Designing a helical minibinder against a bacterial metal-sulfur cluster assembly factor

The site on this bacterial metal-sulfur cluster assembly factor poses a problem of mixed chemistry. Nonpolar groups from the target's Ala15, Met17, Leu23, Phe94 and Ala98 lie among acidic side chains, amides and exposed backbone. A binder has to cover the nonpolar surface without stripping water from polar groups and leaving them unpartnered.

The target sequence is: MANPTSEVIYDALTAVMDPELNLNIVDLGLIYDVKVDEKNEAHVIMTLTSMGCPMGQSIAKDVEQATLGIEGVKDVLVEVTFEPPWNMNMMSDFAKDALGIN

The starting design, a 93-residue minibinder, is: NNDDEELKKRIRRIIRYIIKLIIRIIILTIAAIISLPELIAYYLSAKGSSEGMEEFKKEAKRFYYKHIYPLYSAIQRLIFAIEVLIKAIEQLQ

Computed backbone of the complex, before any changes:
Amino acid sequence: MANPTSEVIYDALTAVMDPELNLNIVDLGLIYDVKVDEKNEAHVIMTLTSMGCPMGQSIAKDVEQATLGIEGVKDVLVEVTFEPPWNMNMMSDFAKDALGIN
Amino acid sequence: NNDDEELKKRIRRIIRYIIKLIIRIIILTIAAIISLPELIAYYLSAKGSSEGMEEFKKEAKRFYYKHIYPLYSAIQRLIFAIEVLIKAIEQLQ
């Protein structure tokens, strides 16, 4: 049984969509860090596009469930932070292309 | 000219994203198909007891988030990425 890695978790998180923008949260640059400890407990540090995002709880729940679905992950802590503040330059090239920012 | 070359670069990035997404959809589909008989076997062995069915529900939830949820999301992403591509091609014309 392979231990889960941060890369595997990042890939799984591409399934989580921001319903307001119709882009996945990895393309939006909302995932700041992913750590997996020696007990296979994951810590996902993420943000939202604004402090008042009404879907913040739903997105965080989807992150938790998607991460827990990965074989070997024993538990997940999802931390939502606004430091540093999110900005549009954190988006992937595809997200920027889709929104016409490039 | 420069505007056309920048638009062609954007189109190439979008196409590469779409190709990677198609490959991901294929991999997810194969993984789900391979894993489905195991889930069915688990159900058949667990039915008839409340404890067995409770454990089956947990395994079904893991199967959903491992295979079905990402596959559905990848298909939605593909549909949207194709729309983005079409719009970019229209701008080139």

The binder meets the site with two helices. All structures and binding outcomes described here come from computation, not from measurement. Each trial makes one mutation in the parent, the best design so far, and a mutation is carried forward only where the parent is said to change.

The first trial puts alanine in place of Pro70, a residue in the binder's second helix that only grazes the target's Ala15. The mutation is predicted to boost binding, and this design becomes the parent. Alanine makes equally little contact. Elsewhere, binder Arg62 settles against the target's Gly69, while binder Arg77 loses a hydrogen bond to the backbone of the target's Thr14. The gain probably comes from the helix itself, since alanine restores the backbone NH that proline lacks and strongly favors helical geometry.

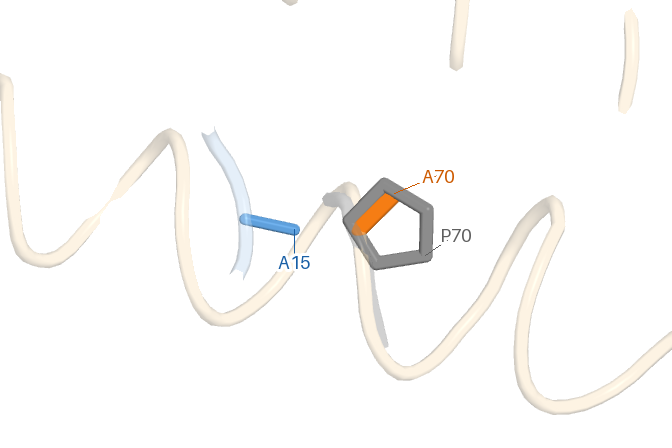
Alanine in place of Pro70 near the target's Ala15, with the old side chain gray, the new one orange and target residues blue. These views use one predicted model apiece and draw its polar contacts as dashes; some don't hold up in repeat predictions, and the text doesn't count them.

Next comes phenylalanine in place of Tyr69, whose ring lies against the target's Ala15 and Val16 from the second helix. Predicted binding is about the same, so tyrosine stays. Phenylalanine keeps those contacts and also rests against the target's Asp62, suggesting that the hydroxyl is dispensable.

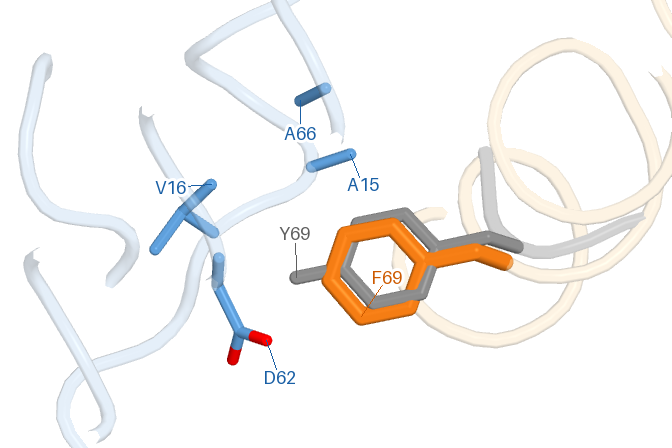
Phenylalanine in place of Tyr69, with the target's Ala15, Val16, Asp62 and Ala66.

Another trial at that position uses isoleucine in place of Tyr69, removing the ring that covers the target's Ala15 and Val16. Predicted binding is much weaker. No reliable bound arrangement emerges, so there are no new contacts to read. A short, branched side chain may be unable to cover the surface that a flat ring does.

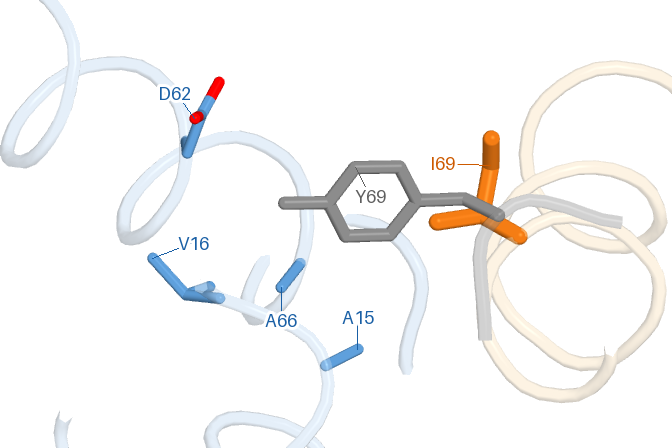
Isoleucine in place of Tyr69, with the target's Ala15, Val16, Asp62 and Ala66.

Farther along the second helix, tyrosine goes in place of Val84, which nestles against the target's Phe94 and Ala98. This is expected to hurt considerably. The tyrosine touches the target's Leu23 and Ala98 but no longer Phe94. Binder Phe80 also comes away from the target's Leu23 and Phe94, and binder Arg13 stops resting on the target's Asp93. The ring is probably too bulky and displaces its neighbors.

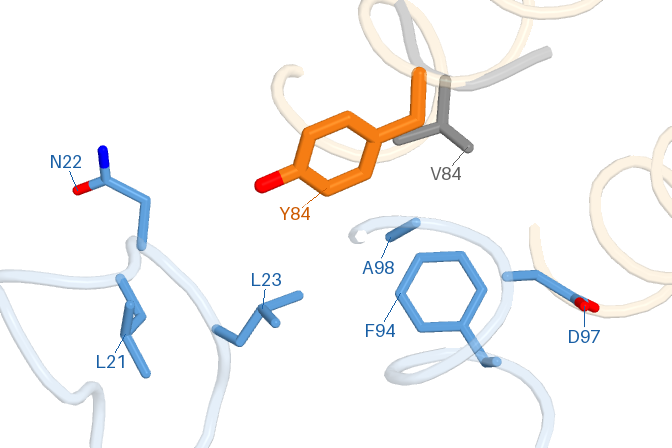
Tyrosine in place of Val84, with the target's Leu21, Asn22, Leu23, Phe94, Asp97 and Ala98.

Lysine is then tried in place of Arg77, a second-helix residue that hydrogen-bonds to the target's Thr14 and lies along its Met17 and Asn24. The mutation is predicted to diminish binding sharply, and the binder's placement becomes uncertain. Positive charge alone seems insufficient here. Lysine lacks arginine's flat polar end, which may matter for fitting this surface.

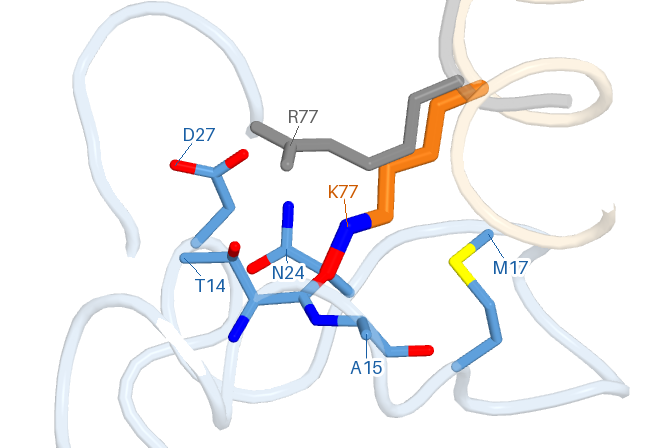
Lysine in place of Arg77, with the target's Thr14, Ala15, Met17, Asn24 and Asp27.

The following trial sets methionine in place of Tyr69, the binder's contact with the target's Ala15 and Val16. It is predicted to be very harmful, and the modelled complex cannot be trusted. Methionine is nonpolar and more flexible than isoleucine, so the pair of results suggests that hydrophobicity cannot substitute for the ring's shape.

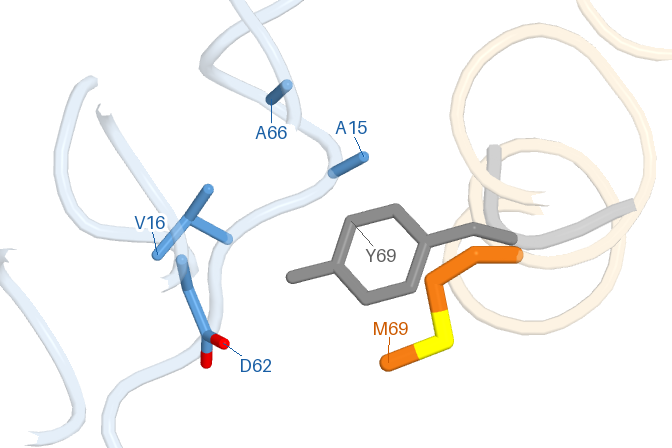
Methionine in place of Tyr69, with the target's Ala15, Val16, Asp62 and Ala66.

Earlier in the second helix, arginine goes in place of Lys61, which hydrogen-bonds to the target's Gln65. The change is predicted to be harmless but brings no gain, and lysine is retained. Arginine only brushes that glutamine, which implies that the original hydrogen bond contributes little.

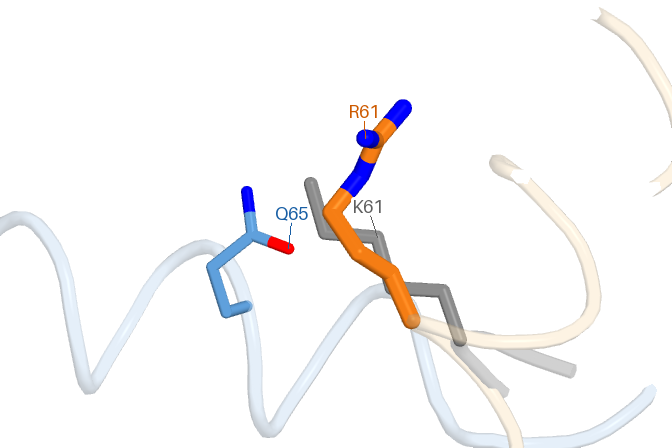
Arginine in place of Lys61, with the target's Gln65.

One helical turn away, the mutation is isoleucine in place of Tyr65, whose ring sits against the target's Gln65 and Ala66. Predicted binding is far weaker, with no dependable model of the complex. Lost ring coverage is a plausible cause, though one substitution cannot establish what the position needs.

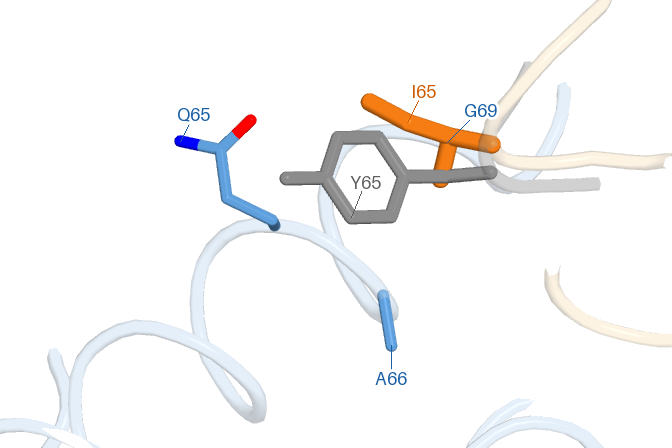
Isoleucine in place of Tyr65, with the target's Gln65, Ala66 and Gly69.

With arginine in place of Tyr69, a charged chain replaces the ring lying on the target's Ala15 and Val16. This is expected to hurt, and the parent is kept. Arginine forms a salt bridge with the target's Asp62 but gives up the nonpolar contacts. The ion pair apparently repays only part of that loss.

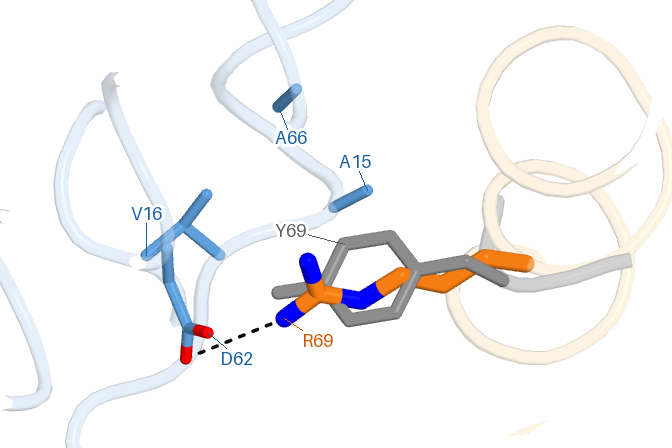
Arginine in place of Tyr69, with the target's Ala15, Val16, Asp62 and Ala66.

The next trial has glycine in place of Ala70, which makes only marginal contact with the target's Ala15. It is predicted to diminish binding greatly. Glycine grazes the same residue, but binder Arg10 loses its salt bridge to the target's Asp97, and binder Arg62 leaves the target's Gly69. Glycine loosens helices and proline distorts them, so both comparisons with alanine point to a structural role for this position.

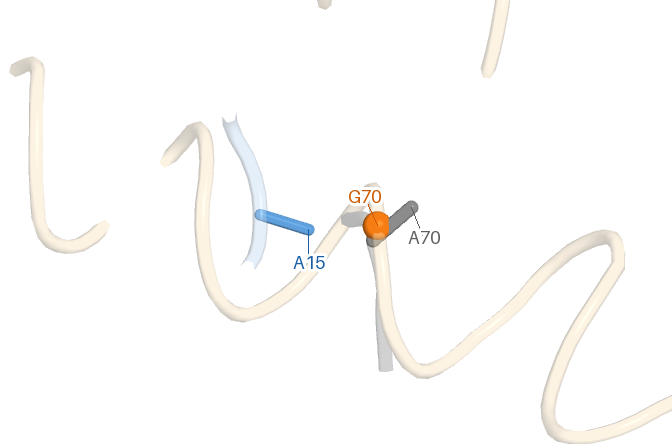
Glycine in place of Ala70, with the target's Ala15.

Arginine then goes in place of Lys66, a second-helix residue that scarcely reaches the target's Gly69 and Glu71 in the parent. Predicted binding is stronger, and the mutation joins Ala70 in a new parent. Arginine donates a hydrogen bond to the backbone of the target's Gly69 and lies against its Glu71. Its longer reach and broad guanidinium group probably suit this spot, where a target helix gives way to a loop.

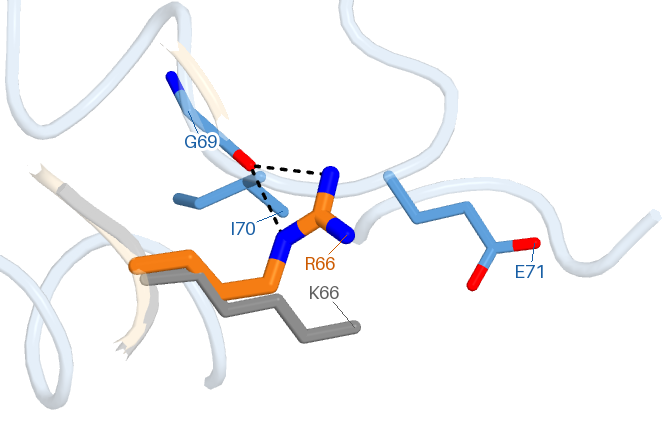
Arginine in place of Lys66, with the target's Gly69, Ile70 and Glu71.

Asparagine in place of Arg66 shortens the side chain that now engages the target's Gly69 backbone and Glu71. The mutation is predicted to be harmful, so arginine remains. Asparagine makes only glancing contact with the target's Gly69. It can donate hydrogen bonds but is probably too short to do so here.

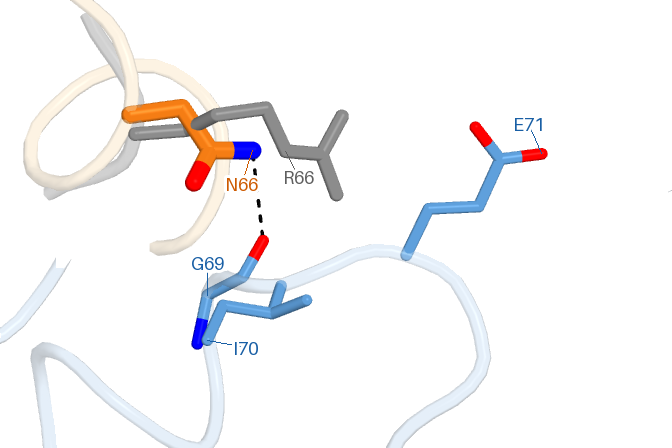
Asparagine in place of Arg66, with the target's Gly69, Ile70 and Glu71.

On the binder's first helix, lysine is tried in place of Tyr17, which hydrogen-bonds to the target's Asp27 and rests against both it and Phe94. This is expected to hurt badly. Lysine forms a salt bridge with that aspartate and still touches the phenylalanine. Binder Arg77 gains packing and a backbone hydrogen bond at the target's Thr14, while binder Ile14 leaves the target's Asp97. The contacts do not readily explain so large a drop, although a thin chain may fill the space less well than a ring.

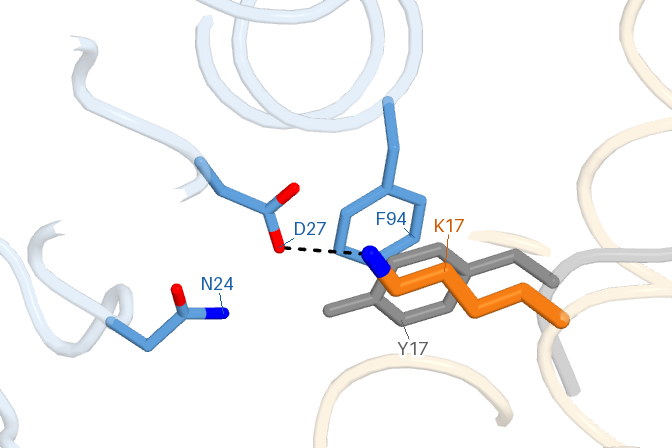
Lysine in place of Tyr17, with the target's Asn24, Asp27 and Phe94.

In the same helix, histidine goes in place of Arg10, which lies against the target's Asp97 and hydrogen-bonds to the backbone of its Asn102. Predicted binding is weaker. Histidine touches both residues but lacks the hydrogen bond. Being shorter and mostly neutral, it is probably a poorer partner for this acidic region.

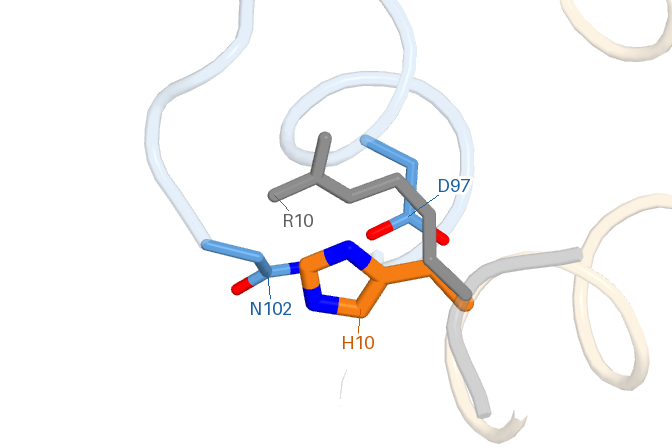
Histidine in place of Arg10, with the target's Asp97 and Asn102.

Back on the second helix, the trial is lysine in place of Arg62, which rests on the target's Gly69. Predicted binding is essentially unchanged, and the parent stands. Lysine keeps the contact, although binder Tyr69 no longer lies against the target's Asp62. Either long, basic side chain appears to serve.

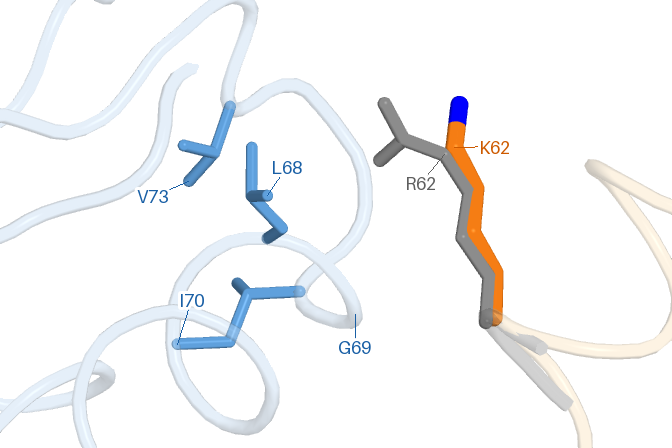
Lysine in place of Arg62, with the target's Leu68, Gly69, Ile70 and Val73.

Toward the far end of that helix, arginine goes in place of Lys87, which has no consistent contact with the target. The mutation is expected neither to help nor to hurt and is not adopted. Arginine just skims the target's Ala98, so the position probably lies outside the working interface.

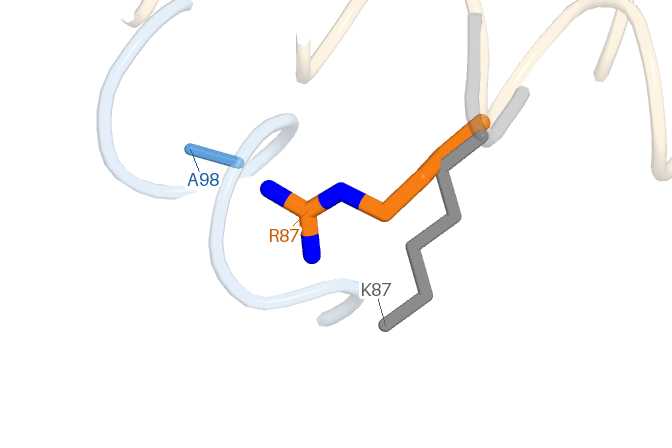
Arginine in place of Lys87, with the target's Ala98.

Tyrosine in place of Arg77 exchanges the side chain that bonds to the target's Thr14 and covers its Met17 and Asn24. Predicted binding is about level, so the parent is kept. The ring touches the target's Met17, Leu23, Asn24, Asp27 and Phe94, with hydrogen bonds to the Asn24 backbone and to Asp27. However, the bond to the target's Thr14 disappears, and binder Phe80 leaves the target's Asn22. The gains and losses may cancel, and charge seems unnecessary here.

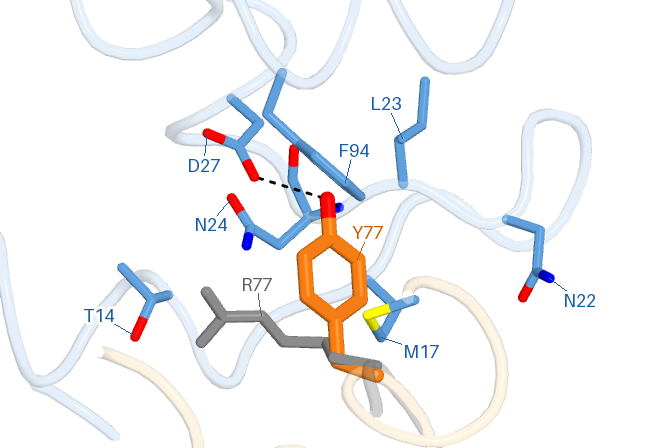
Tyrosine in place of Arg77, with the target's Thr14, Met17, Asn22, Leu23, Asn24, Asp27 and Phe94.

Another trial puts phenylalanine in place of Arg62, the binder residue lying over the target's Gly69. It is predicted to diminish binding severely. The ring still rests on that glycine, and binder Lys61 gains a hydrogen bond to the target's Gln65, so the contacts do not account for the drop. Since lysine is tolerated, the position may need flexibility or positive charge.

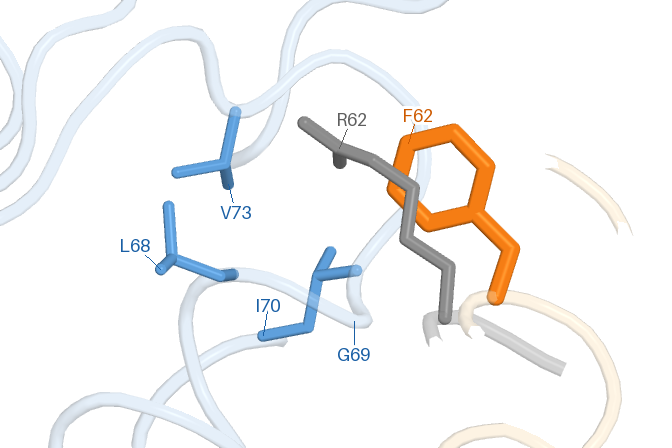
Phenylalanine in place of Arg62, with the target's Leu68, Gly69, Ile70 and Val73.

Glutamine is tried in place of Arg77, with its hydrogen bond to the target's Thr14 and its packing against Met17 and Asn24. The mutation is predicted to be helpful and is carried forward. Glutamine preserves that packing and hydrogen-bonds to the target's Thr14 backbone and Asn24 side chain, though binder Phe80 loses contact with the target's Phe94. An amide can both donate and accept hydrogen bonds, which probably suits these neutral partners. Like arginine and tyrosine, and unlike lysine, it also offers a flat group to lay against the surface.

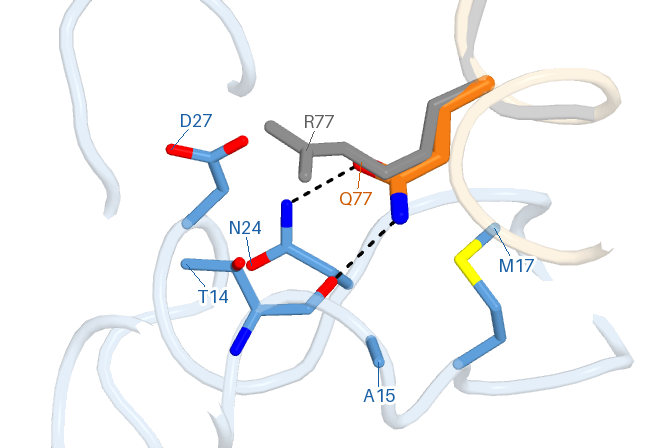
Glutamine in place of Arg77, with the target's Thr14, Ala15, Met17, Asn24 and Asp27.

The best design overall carries alanine in place of Pro70, arginine in place of Lys66 and glutamine in place of Arg77. Its predicted binding is much stronger than that of the starting design, and its interface is modelled with confidence.

Its sequence is: NNDDEELKKRIRRIIRYIIKLIIRIIILTIAAIISLPELIAYYLSAKGSSEGMEEFKKEAKRFYYRHIYALYSAIQQLIFAIEVLIKAIEQLQ

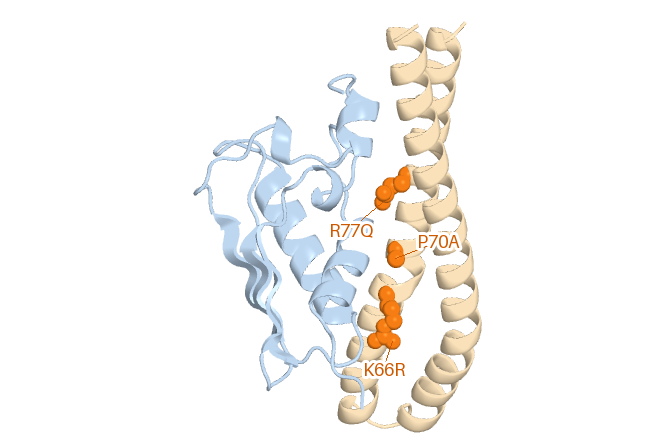
The whole final complex, with the target pale blue, the binder pale orange and the side chains that differ from the start shown as orange spheres.

The predictions favor a binder that lays aromatic rings on this target: tyrosine or phenylalanine at position 69 over the target's Ala15 and Val16, Tyr65 against its Gln65 and Ala66, and Tyr17 beside its Asp27 and Phe94. They favor compact valine over tyrosine at binder position 84, next to the target's Phe94 and Ala98, and helix-supporting alanine at 70. Binder Arg13, Ile14, Ser73, Phe80 and Ala81 also contact the target in the final model, but no trial varies them.

For the polar contacts, the predictions favor glutamine at binder position 77, between the target's Thr14 and Asn24, and long basic side chains toward the edges: arginine at 10 near the target's Asp97, and arginine at 66 and either arginine or lysine at 62 near its Gly69. Binder positions 61 and 87 appear indifferent to the choice between lysine and arginine. The predictions argue against replacing the rings with aliphatic chains or trading them for salt bridges. They also disfavor proline or glycine at 70, lysine at 77, phenylalanine at 62 and shorter side chains at 10 and 66.